# Substitutions in a nanobody against a Bacillaceae DUF1798 family protein

Target, a DUF1798 family protein from Bacillaceae: MSKTEALALTEQMLKLLDEINDLYEEVRATKKECDFTNEVEPFAKKADELTDSWQQRIEAVIQNEQGHFTGERHVGQVVENIRQLSVQAFYWSTSYSRFKGYLQSTQFLLKTMERQLKESE

Starting nanobody (VHH): QVQLVESGGGLVQAGGSLRLSCAASGRTFSIGAMGWFRQAQGKEREFVATITWFSGRTYYTNSVKGRFTISRDDATNTVYLQMNSLKPEDTAIYYCAASKSSSSSRAAEPEYYDYWGQGTQVTVSS

Predicted starting complex, target first:
Amino acid sequence: MSKTEALALTEQMLKLLDEINDLYEEVRATKKECDFTNEVEPFAKKADELTDSWQQRIEAVIQNEQGHFTGERHVGQVVENIRQLSVQAFYWSTSYSRFKGYLQSTQFLLKTMERQLKESE
Amino acid sequence: QVQLVESGGGLVQAGGSLRLSCAASGRTFSIGAMGWFRQAQGKEREFVATITWFSGRTYYTNSVKGRFTISRDDATNTVYLQMNSLKPEDTAIYYCAASKSSSSSRAAEPEYYDYWGQGTQVTVSS
């Protein structure tokens, strides 16, 4: 059942990325100045909480697969990318190409892990 | 899967208010956004409002902005549509819908939504 929980959290991480992208596109288009204390910090903390839960469950799955799950070296990259993106999305001056590059890379890694979890279910 | 059950529809006079509810059950962790569509007799389904799962951001079709408010209760997996200043043209079957994705750019597309309720009738009389 830990694979079921890891799969659910992986799907939630993908939804988080969708919301991060939507936020950035809006912030970029309107050039609005977001308040750190009331907007950025609460969003980033909530994103960190989900990401920590995901990391805990995916690492448990990796340990139980004994080398059959090839995503271990990418877990840290996903975590770091989400933590940066969840803050960077609030700033219209964030480089568009760099933001989208990290977003798409993170989506790819999560979709790859999602597929592996579904295949072993 | 996910089951959606609407309630709160009925008959109301123009200028009145109604509050629709949509309770989600089943694999609710898979929901990225929930929203409302409506279908008047002889017309296609029309987007009304959506709210995203993570941040609770809301999006509305122009004709309901300022009159309708979408909200949610995460503890009960329930989404509400508060409809104020109702007009006869708001008469329709209102459908709750849920998407596995959270993208707002496709929120108005019925094909974007994976789960649908059976609908609840709202009738606004003159």
């Amino acid at each position: 059942m830990s694979k079921t929980e890891a799969l659910a959290l992986t799907e939630q991480m993908l939804k988080l990325l969708d919301e991060i992208n939507d936020l950035y596109e809006e912030v970029r288009a309107t050039k609005k100045e977001c308040d750190f204390t009331n907007e950025v910090e609460p969003f980033a903390k909530k994103a960190d909480e989900l990401t920590d839960s995901w990391q805990q469950r995916i690492e448990a799955v990796i340990q139980n697969e004994q080398g059959h799950f090839t995503g271990e070296r990418h877990v840290g990259q996903v975590v770091e990318n989400i933590r940066q993106l969840s803050v960077q999305a609030f700033y219209w001056s964030t480089s568009y190409s760099r933001f989208k590059g990290y977003l798409q890379s993170t989506q790819f890694l999560l979709k790859t892990m999602e597929r592996q979890l579904k295949e072993s279910e | 899967q996910v089951q959606l059950v609407e309630s709160g529809g009925g008959l109301v006079q123009a200028g009145g208010s109604l509050r629709l509810s949509c309770a989600a059950s089943g694999r609710t962790f898979s929901i990225g956004a929930m929203g409302w569509f409506r279908q008047a007799q002889g017309k296609e389904r029309e987007f009304v409002a959506t709210i995203t799962w993570f941040s609770g951001r809301t999006y509305y079709t122009n004709s309901v902005k300022g009159r309708f408010t979408i909200s949610r209760d995460d503890a009960t997996n329930t989404v509400y549509l508060q409809m104020n200043s109702l007009k006869p043209e708001d008469t329709a079957i209102y459908y709750c819908a849920a998407s596995k994705s959270s993208s707002s750019s496709r929120a108005a597309e019925p094909e974007y939504y994976d789960y649908w309720g059976q609908g609840t009738q709202v009738t606004v009389s003159s």

The site is mostly helical. Acidic target residues, including Asp18, Glu19, Asp22 and Glu26, lie alongside Lys15 and a nonpolar patch around Leu16 and Phe43. At the start, the binder's CDR1 hydrogen-bonds to Lys15, CDR2 reaches Glu19, Glu26 and the nonpolar patch, and CDR3 hydrogen-bonds to Asp18 and Asp22.

Every structure and outcome here is computed, and none is measured. Residues are numbered sequentially along each chain, with no antibody numbering scheme. Each step modifies the template, meaning the best design so far.

## R27Y

What does tyrosine do in place of this CDR1 arginine?

The substitution is predicted to be advantageous, and it enters the template. Binder Arg27 only grazes the target's Glu11, and Tyr27 only grazes Ala8 and Glu11. Elsewhere, binder Ser103 gains a hydrogen bond to Asp22, Ser101 loses one to Asp18, and framework Arg72 no longer sits near the target's like-charged Lys46. The benefit may therefore be indirect.

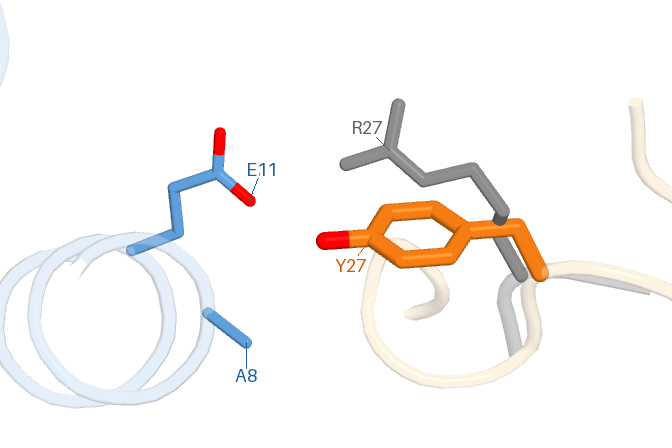
R27Y near target Ala8 and Glu11, with the old side chain gray, the new one orange and target residues blue. Each close-up shows one of several predicted models, with close polar atoms joined by dashes; the discussion ignores those that don't recur across predictions.

## T52W, S101G and S103K

How does a CDR2 tryptophan fare together with these CDR3 changes?

The set is predicted to be advantageous and is carried forward. Binder Thr52 hydrogen-bonds to the target's Glu19, whereas Trp52 lies across Asp18, Glu19 and Asp22. A broad ring can cover the carbon portions of acidic side chains. Position 101 stays marginal, and Lys103 lacks the serine's bond to Asp22.

The pose shifts, bringing binder Tyr59 against Glu26 and Arg57 into a salt bridge with Glu39, though also near the target's Lys32. This step cannot apportion credit among the substitutions.

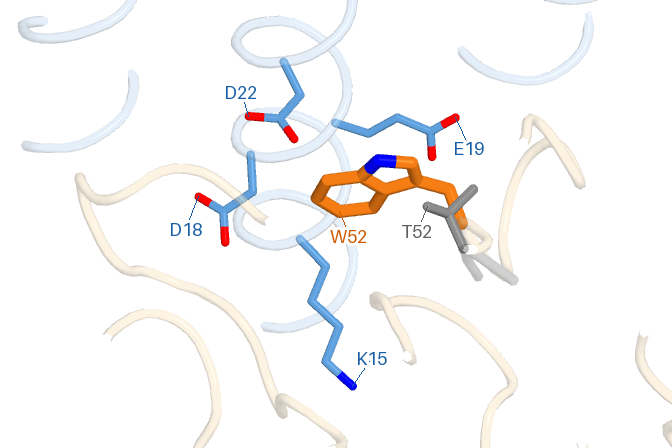
T52W with target Lys15, Asp18, Glu19 and Asp22.

## I31F, Y59Q and Y112L

What follows when one aromatic ring is added and two are removed?

This combination is predicted to be strongly damaging, so the template stands. Binder Phe31 extends beyond isoleucine's packing on the target's Gln12 to Lys15, Leu16 and Leu50. However, Gln59 hardly reaches Glu26, and Leu112 loses both the packing and the hydrogen bond that tyrosine makes with Asp18. In the shifted pose, binder Trp52 leaves Asp18 and Asp22, and Phe54 leaves Leu50. These losses plausibly outweigh the new packing.

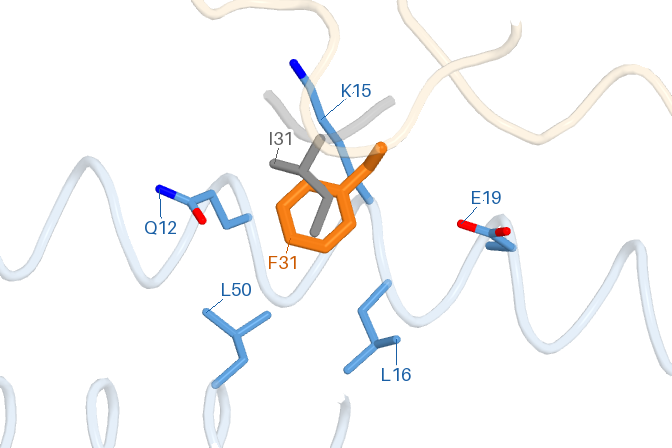
I31F with target Gln12, Lys15, Leu16, Glu19 and Leu50.

## K100G

What happens when this CDR3 lysine loses its side chain?

The change is predicted to be advantageous, and Gly100 joins the template. Both residues merely brush the target's Lys15, and binder Ser102 loses a backbone hydrogen bond to Asp18, so the contacts do not explain the gain. Removing a positive charge near Lys15, or freeing the loop backbone, might help.

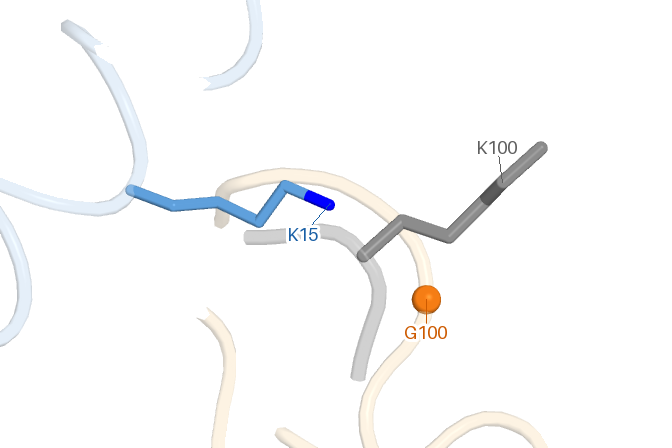
K100G beside target Lys15.

## S105F

Does a phenylalanine at this CDR3 position make a difference?

It is predicted to be tolerated, with essentially no change, and the template keeps serine. Neither side chain makes a steady contact with the target, which probably explains the indifference.

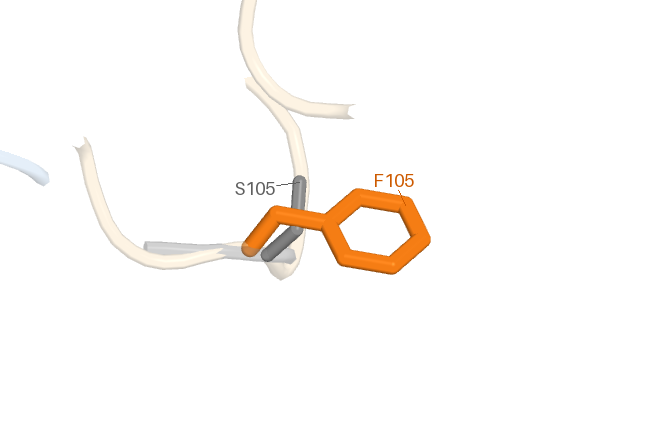
S105F, with no target residue close enough to be drawn.

## G32A

What is the effect of adding a methyl group here in CDR1?

The prediction is that G32A is severely damaging, and it is dropped. Binder Gly32 has only a glancing contact with the target's Lys15, yet the alanine variant cannot be placed reliably. That contact does not account for the result. An effect on loop shape in this template is possible.

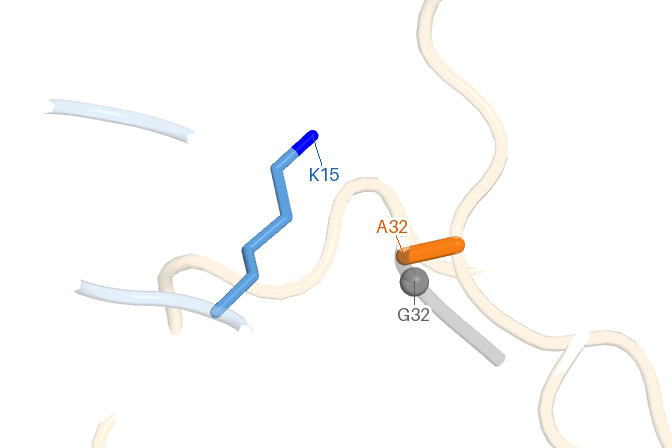
G32A near target Lys15, with the variant laid onto the earlier design's pose.

## F54Y, Y59W, G100A and Y112N

How does the interface respond to three aromatic replacements and an alanine?

Together they are predicted to be highly damaging, leaving no dependable pose, and none is kept. In the template, binder Phe54 nestles among the target's Leu16, Phe43, Lys46, Ala47 and Leu50, where a tyrosine hydroxyl could be costly to bury. The set also disturbs binder Tyr59 on Glu26, Tyr112 on Asp18 and Gly100 near Lys15, so no single cause can be assigned.

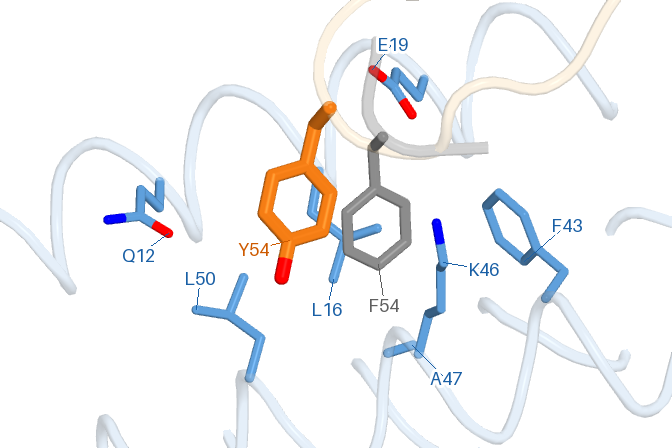
F54Y with target Gln12, Leu16, Glu19, Phe43, Lys46, Ala47 and Leu50.

## Y59R, G100A, R106V and A107G

What comes of adding an arginine to CDR2 and removing one from CDR3, with two small changes alongside?

The result is predicted to be damaging, and the template is unchanged. Binder Arg59 keeps the packing on the target's Glu26 and adds a salt bridge to Asp22. Val106 still rests on Asp22 and Glu25 but cannot form arginine's salt bridge. Gly107 preserves the backbone bond to Asp22, and Ala100 stays marginal.

Although Asp22 also gains bonds from binder Trp52 and Arg57, Ile31 loses its packing on Gln12, Lys15 and Leu16. Extra bonds at one end of the site apparently fail to repay lost packing at the other.

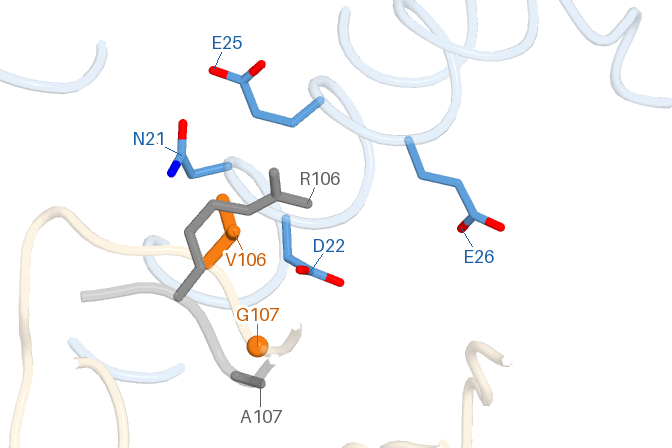
R106V and A107G with target Asn21, Asp22, Glu25 and Glu26.

## S55H, R57K, Y59F and R106Q

How do these changes facing the acidic residues play out?

They are predicted to be very damaging, with no reliable placement, and are discarded. In the template, binder Ser55 hydrogen-bonds to the target's Glu19 and touches Phe43, Arg57 pairs with Glu39, Tyr59 rests on Glu26, and Arg106 pairs with Asp22. Histidine is bulkier than serine, lysine reshapes the charged tip, phenylalanine lacks the hydroxyl and glutamine is neutral. Any of these differences could contribute.

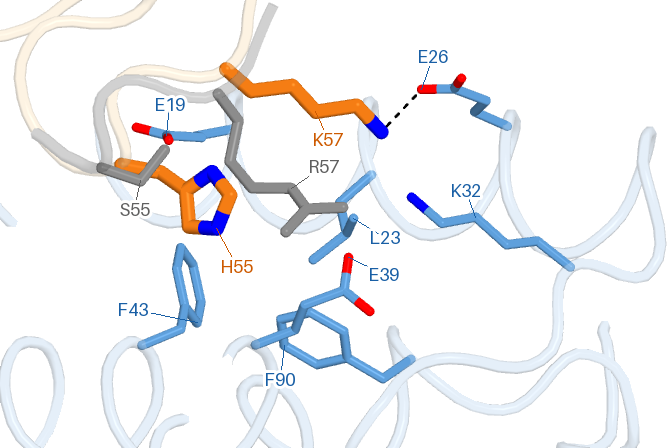
R57K and S55H with target Glu19, Leu23, Glu26, Lys32, Glu39, Phe43 and Phe90.

## I31L, G100D, S102G and R106Q

What if a leucine in CDR1 accompanies a more negative CDR3?

This group is predicted to be severely damaging and is set aside. No trustworthy pose emerges. Binder Ser102 would lose the hydroxyl suited to bonding the target's Asp18, and Arg106 its charge pairing with Asp22. Leu31 reshapes a side chain that packs on Gln12, Lys15 and Leu16, while Asp100 adds negative charge facing a largely acidic site. Their separate effects are unresolved.

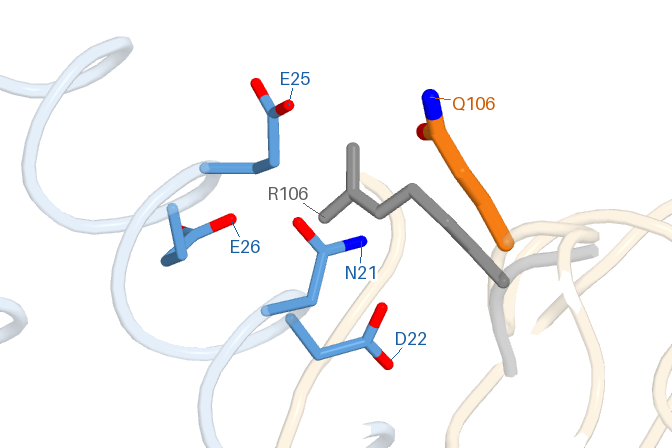
R106Q with target Asn21, Asp22, Glu25 and Glu26, the variant laid onto the earlier design's pose.

## Y59I

How does isoleucine compare with this CDR2 tyrosine?

Y59I is predicted to be damaging, so tyrosine stays. Binder Tyr59 packs against the target's Glu26, while the shorter, branched Ile59 only skims Asp22 and Glu26. Nonpolar character alone seems insufficient, and the ring's reach probably matters.

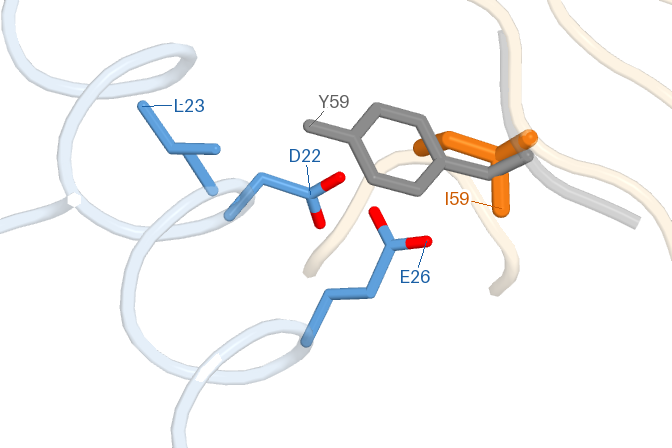
Y59I with target Asp22, Leu23 and Glu26.

## I31K, F54K, Y59H and S102E

What do a histidine and three charged side chains do across the loops?

They are predicted to be heavily damaging, and with no credible pose the template stands. Binder Lys31 would bring positive charge near the target's Lys15, and Lys54 would put it in the nonpolar patch beside Lys46. Glu102 would face the like-charged Asp18, while His59 offers Glu26 a smaller ring. Charge mismatch is a reasonable inference, though no substitution is isolated.

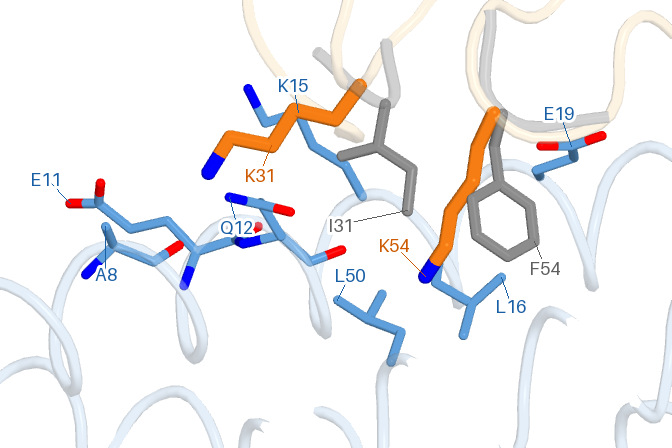
F54K and I31K with target Ala8, Glu11, Gln12, Lys15, Leu16, Glu19 and Leu50, the variant laid onto the earlier design's pose.

## W52T

What happens when position 52 alone returns to threonine?

The reversal is predicted to be damaging, and tryptophan remains. Binder Thr52 recovers its hydrogen bond to the target's Glu19, and Phe54 and Ser55 gain backbone bonds there. But the packing on Asp18 and Asp22 disappears, Ile31 leaves Leu16, and Ser102 loses Leu14 and Asp18. Broad coverage appears to be worth more here than the extra hydrogen bonds.

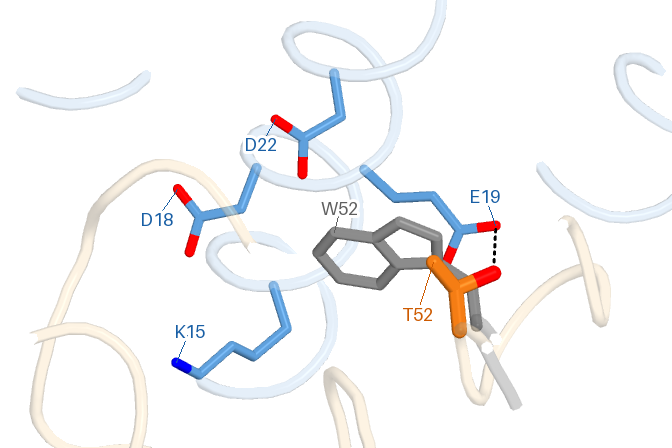
W52T with target Lys15, Asp18, Glu19 and Asp22.

## R57K

Are arginine and lysine interchangeable at this CDR2 position?

The exchange is predicted to be severely damaging, and arginine is retained. Binder Arg57 lies on the target's Leu23 and forms a salt bridge with Glu39, despite the nearby Lys32. The lysine variant has no reliable pose. Since the charge is conserved, arginine's reach and its flat, multiply bonding tip probably matter. This substitution could by itself explain the outcome of the earlier set containing it.

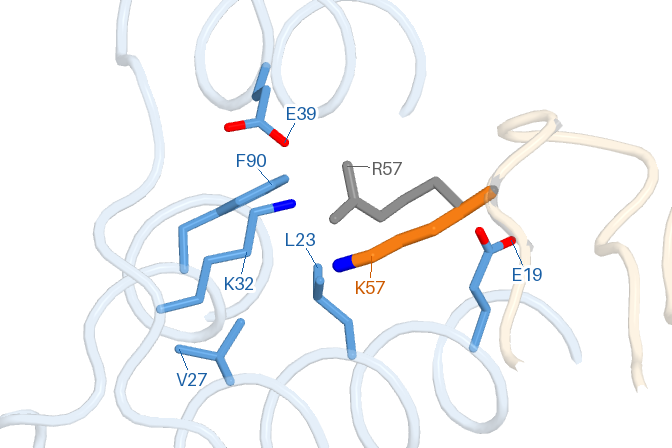
R57K with target Glu19, Leu23, Val27, Lys32, Glu39 and Phe90, the variant laid onto the earlier design's pose.

## I31D, G32S, A33T and S105F

How does a more polar CDR1 fare alongside Phe105?

This set is predicted to be advantageous, and all of it enters the template. Binder Asp31 trades isoleucine's packing for a hydrogen bond to the target's Gln12, plus a salt bridge and a backbone bond to Lys15. Binder Trp53 now packs on Gln12 and Lys15, and Trp52 gains a hydrogen bond to Asp22.

Ser32, Thr33 and Phe105 make no steady target contact, and S105F alone was neutral. Asp31 is thus a plausible contributor, but its neighbors may help shape the loop. Ser32 also shows that glycine is not obligatory in this setting.

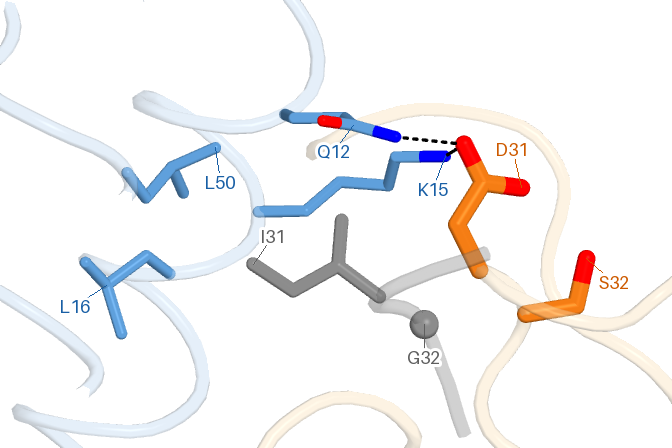
I31D and G32S with target Gln12, Lys15, Leu16 and Leu50.

## Y59N, S104R, A107Y and Y112V

What results from replacing two tyrosines while enlarging two small CDR3 residues?

The combination is predicted to be strongly damaging and is not adopted. Binder Asn59 loses the target's Glu26, Val112 loses Asp18, and Tyr107 lacks alanine's backbone bond to Asp22. Arg104, like the serine before it, makes only faint contacts. Binder Trp52 gains Leu23 and Arg57 gains Glu26, but Trp52 loses its packing on Asp18 and its bond to Asp22, and Asp31 its bond to Gln12. The accumulated losses probably explain the decline.

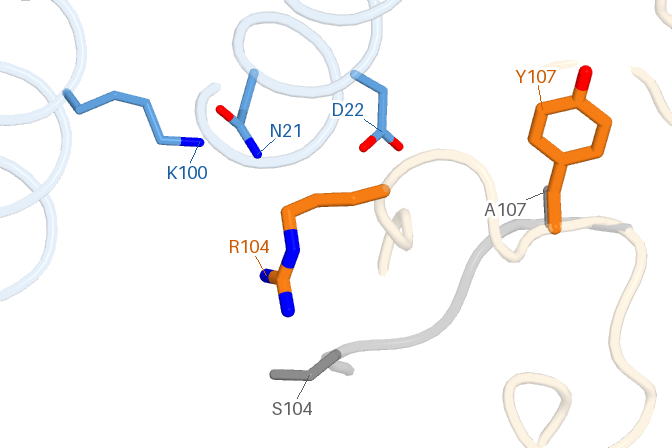
S104R and A107Y with target Asn21, Asp22 and Lys100, the old binder laid onto the new pose.

## The resulting design

The best design overall carries R27Y, I31D, G32S, A33T, T52W, K100G, S101G, S103K and S105F. It is predicted to be far better than the start, with a confidently modelled interface.

Final sequence: QVQLVESGGGLVQAGGSLRLSCAASGYTFSDSTMGWFRQAQGKEREFVATIWWFSGRTYYTNSVKGRFTISRDDATNTVYLQMNSLKPEDTAIYYCAASGGSKSFRAAEPEYYDYWGQGTQVTVSS

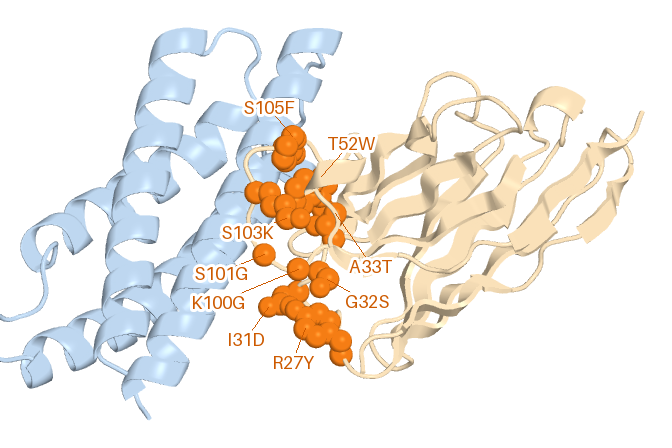
The whole final complex, with the target pale blue, the binder pale orange and side chains that differ from the start as orange spheres.

## What this target wants from a binder

The predictions favor an aromatic CDR2. Single substitutions support binder Trp52 across the target's Asp18, Glu19 and Asp22, Tyr59 against Glu26, and Arg57 between Leu23 and Glu39. The modelled contacts also favor Trp53 on Gln12, Lys15 and Leu16, Phe54 in the nonpolar patch, and a small Ser55 bonding to Glu19.

Around this core, the favored design matches the target's polar groups. Binder Asp31 pairs with Lys15, Ser102 and Tyr112 hydrogen-bond to Asp18, and Arg106 and the Ala107 backbone engage Asp22. Evidence for these comes from contacts and combined substitutions, so it is less direct. Tyr27 and Gly100 are each preferred to the basic residue they replace, while position 105 accepts serine or phenylalanine.

The predictions argue against threonine at binder position 52, lysine at 57, isoleucine at 59 and, at least beside Ile31, alanine at 32. More tentatively, they disfavor polar groups at 54, like charges facing the target's Lys15 or Asp18, and removal of the binder's Tyr112 or Arg106.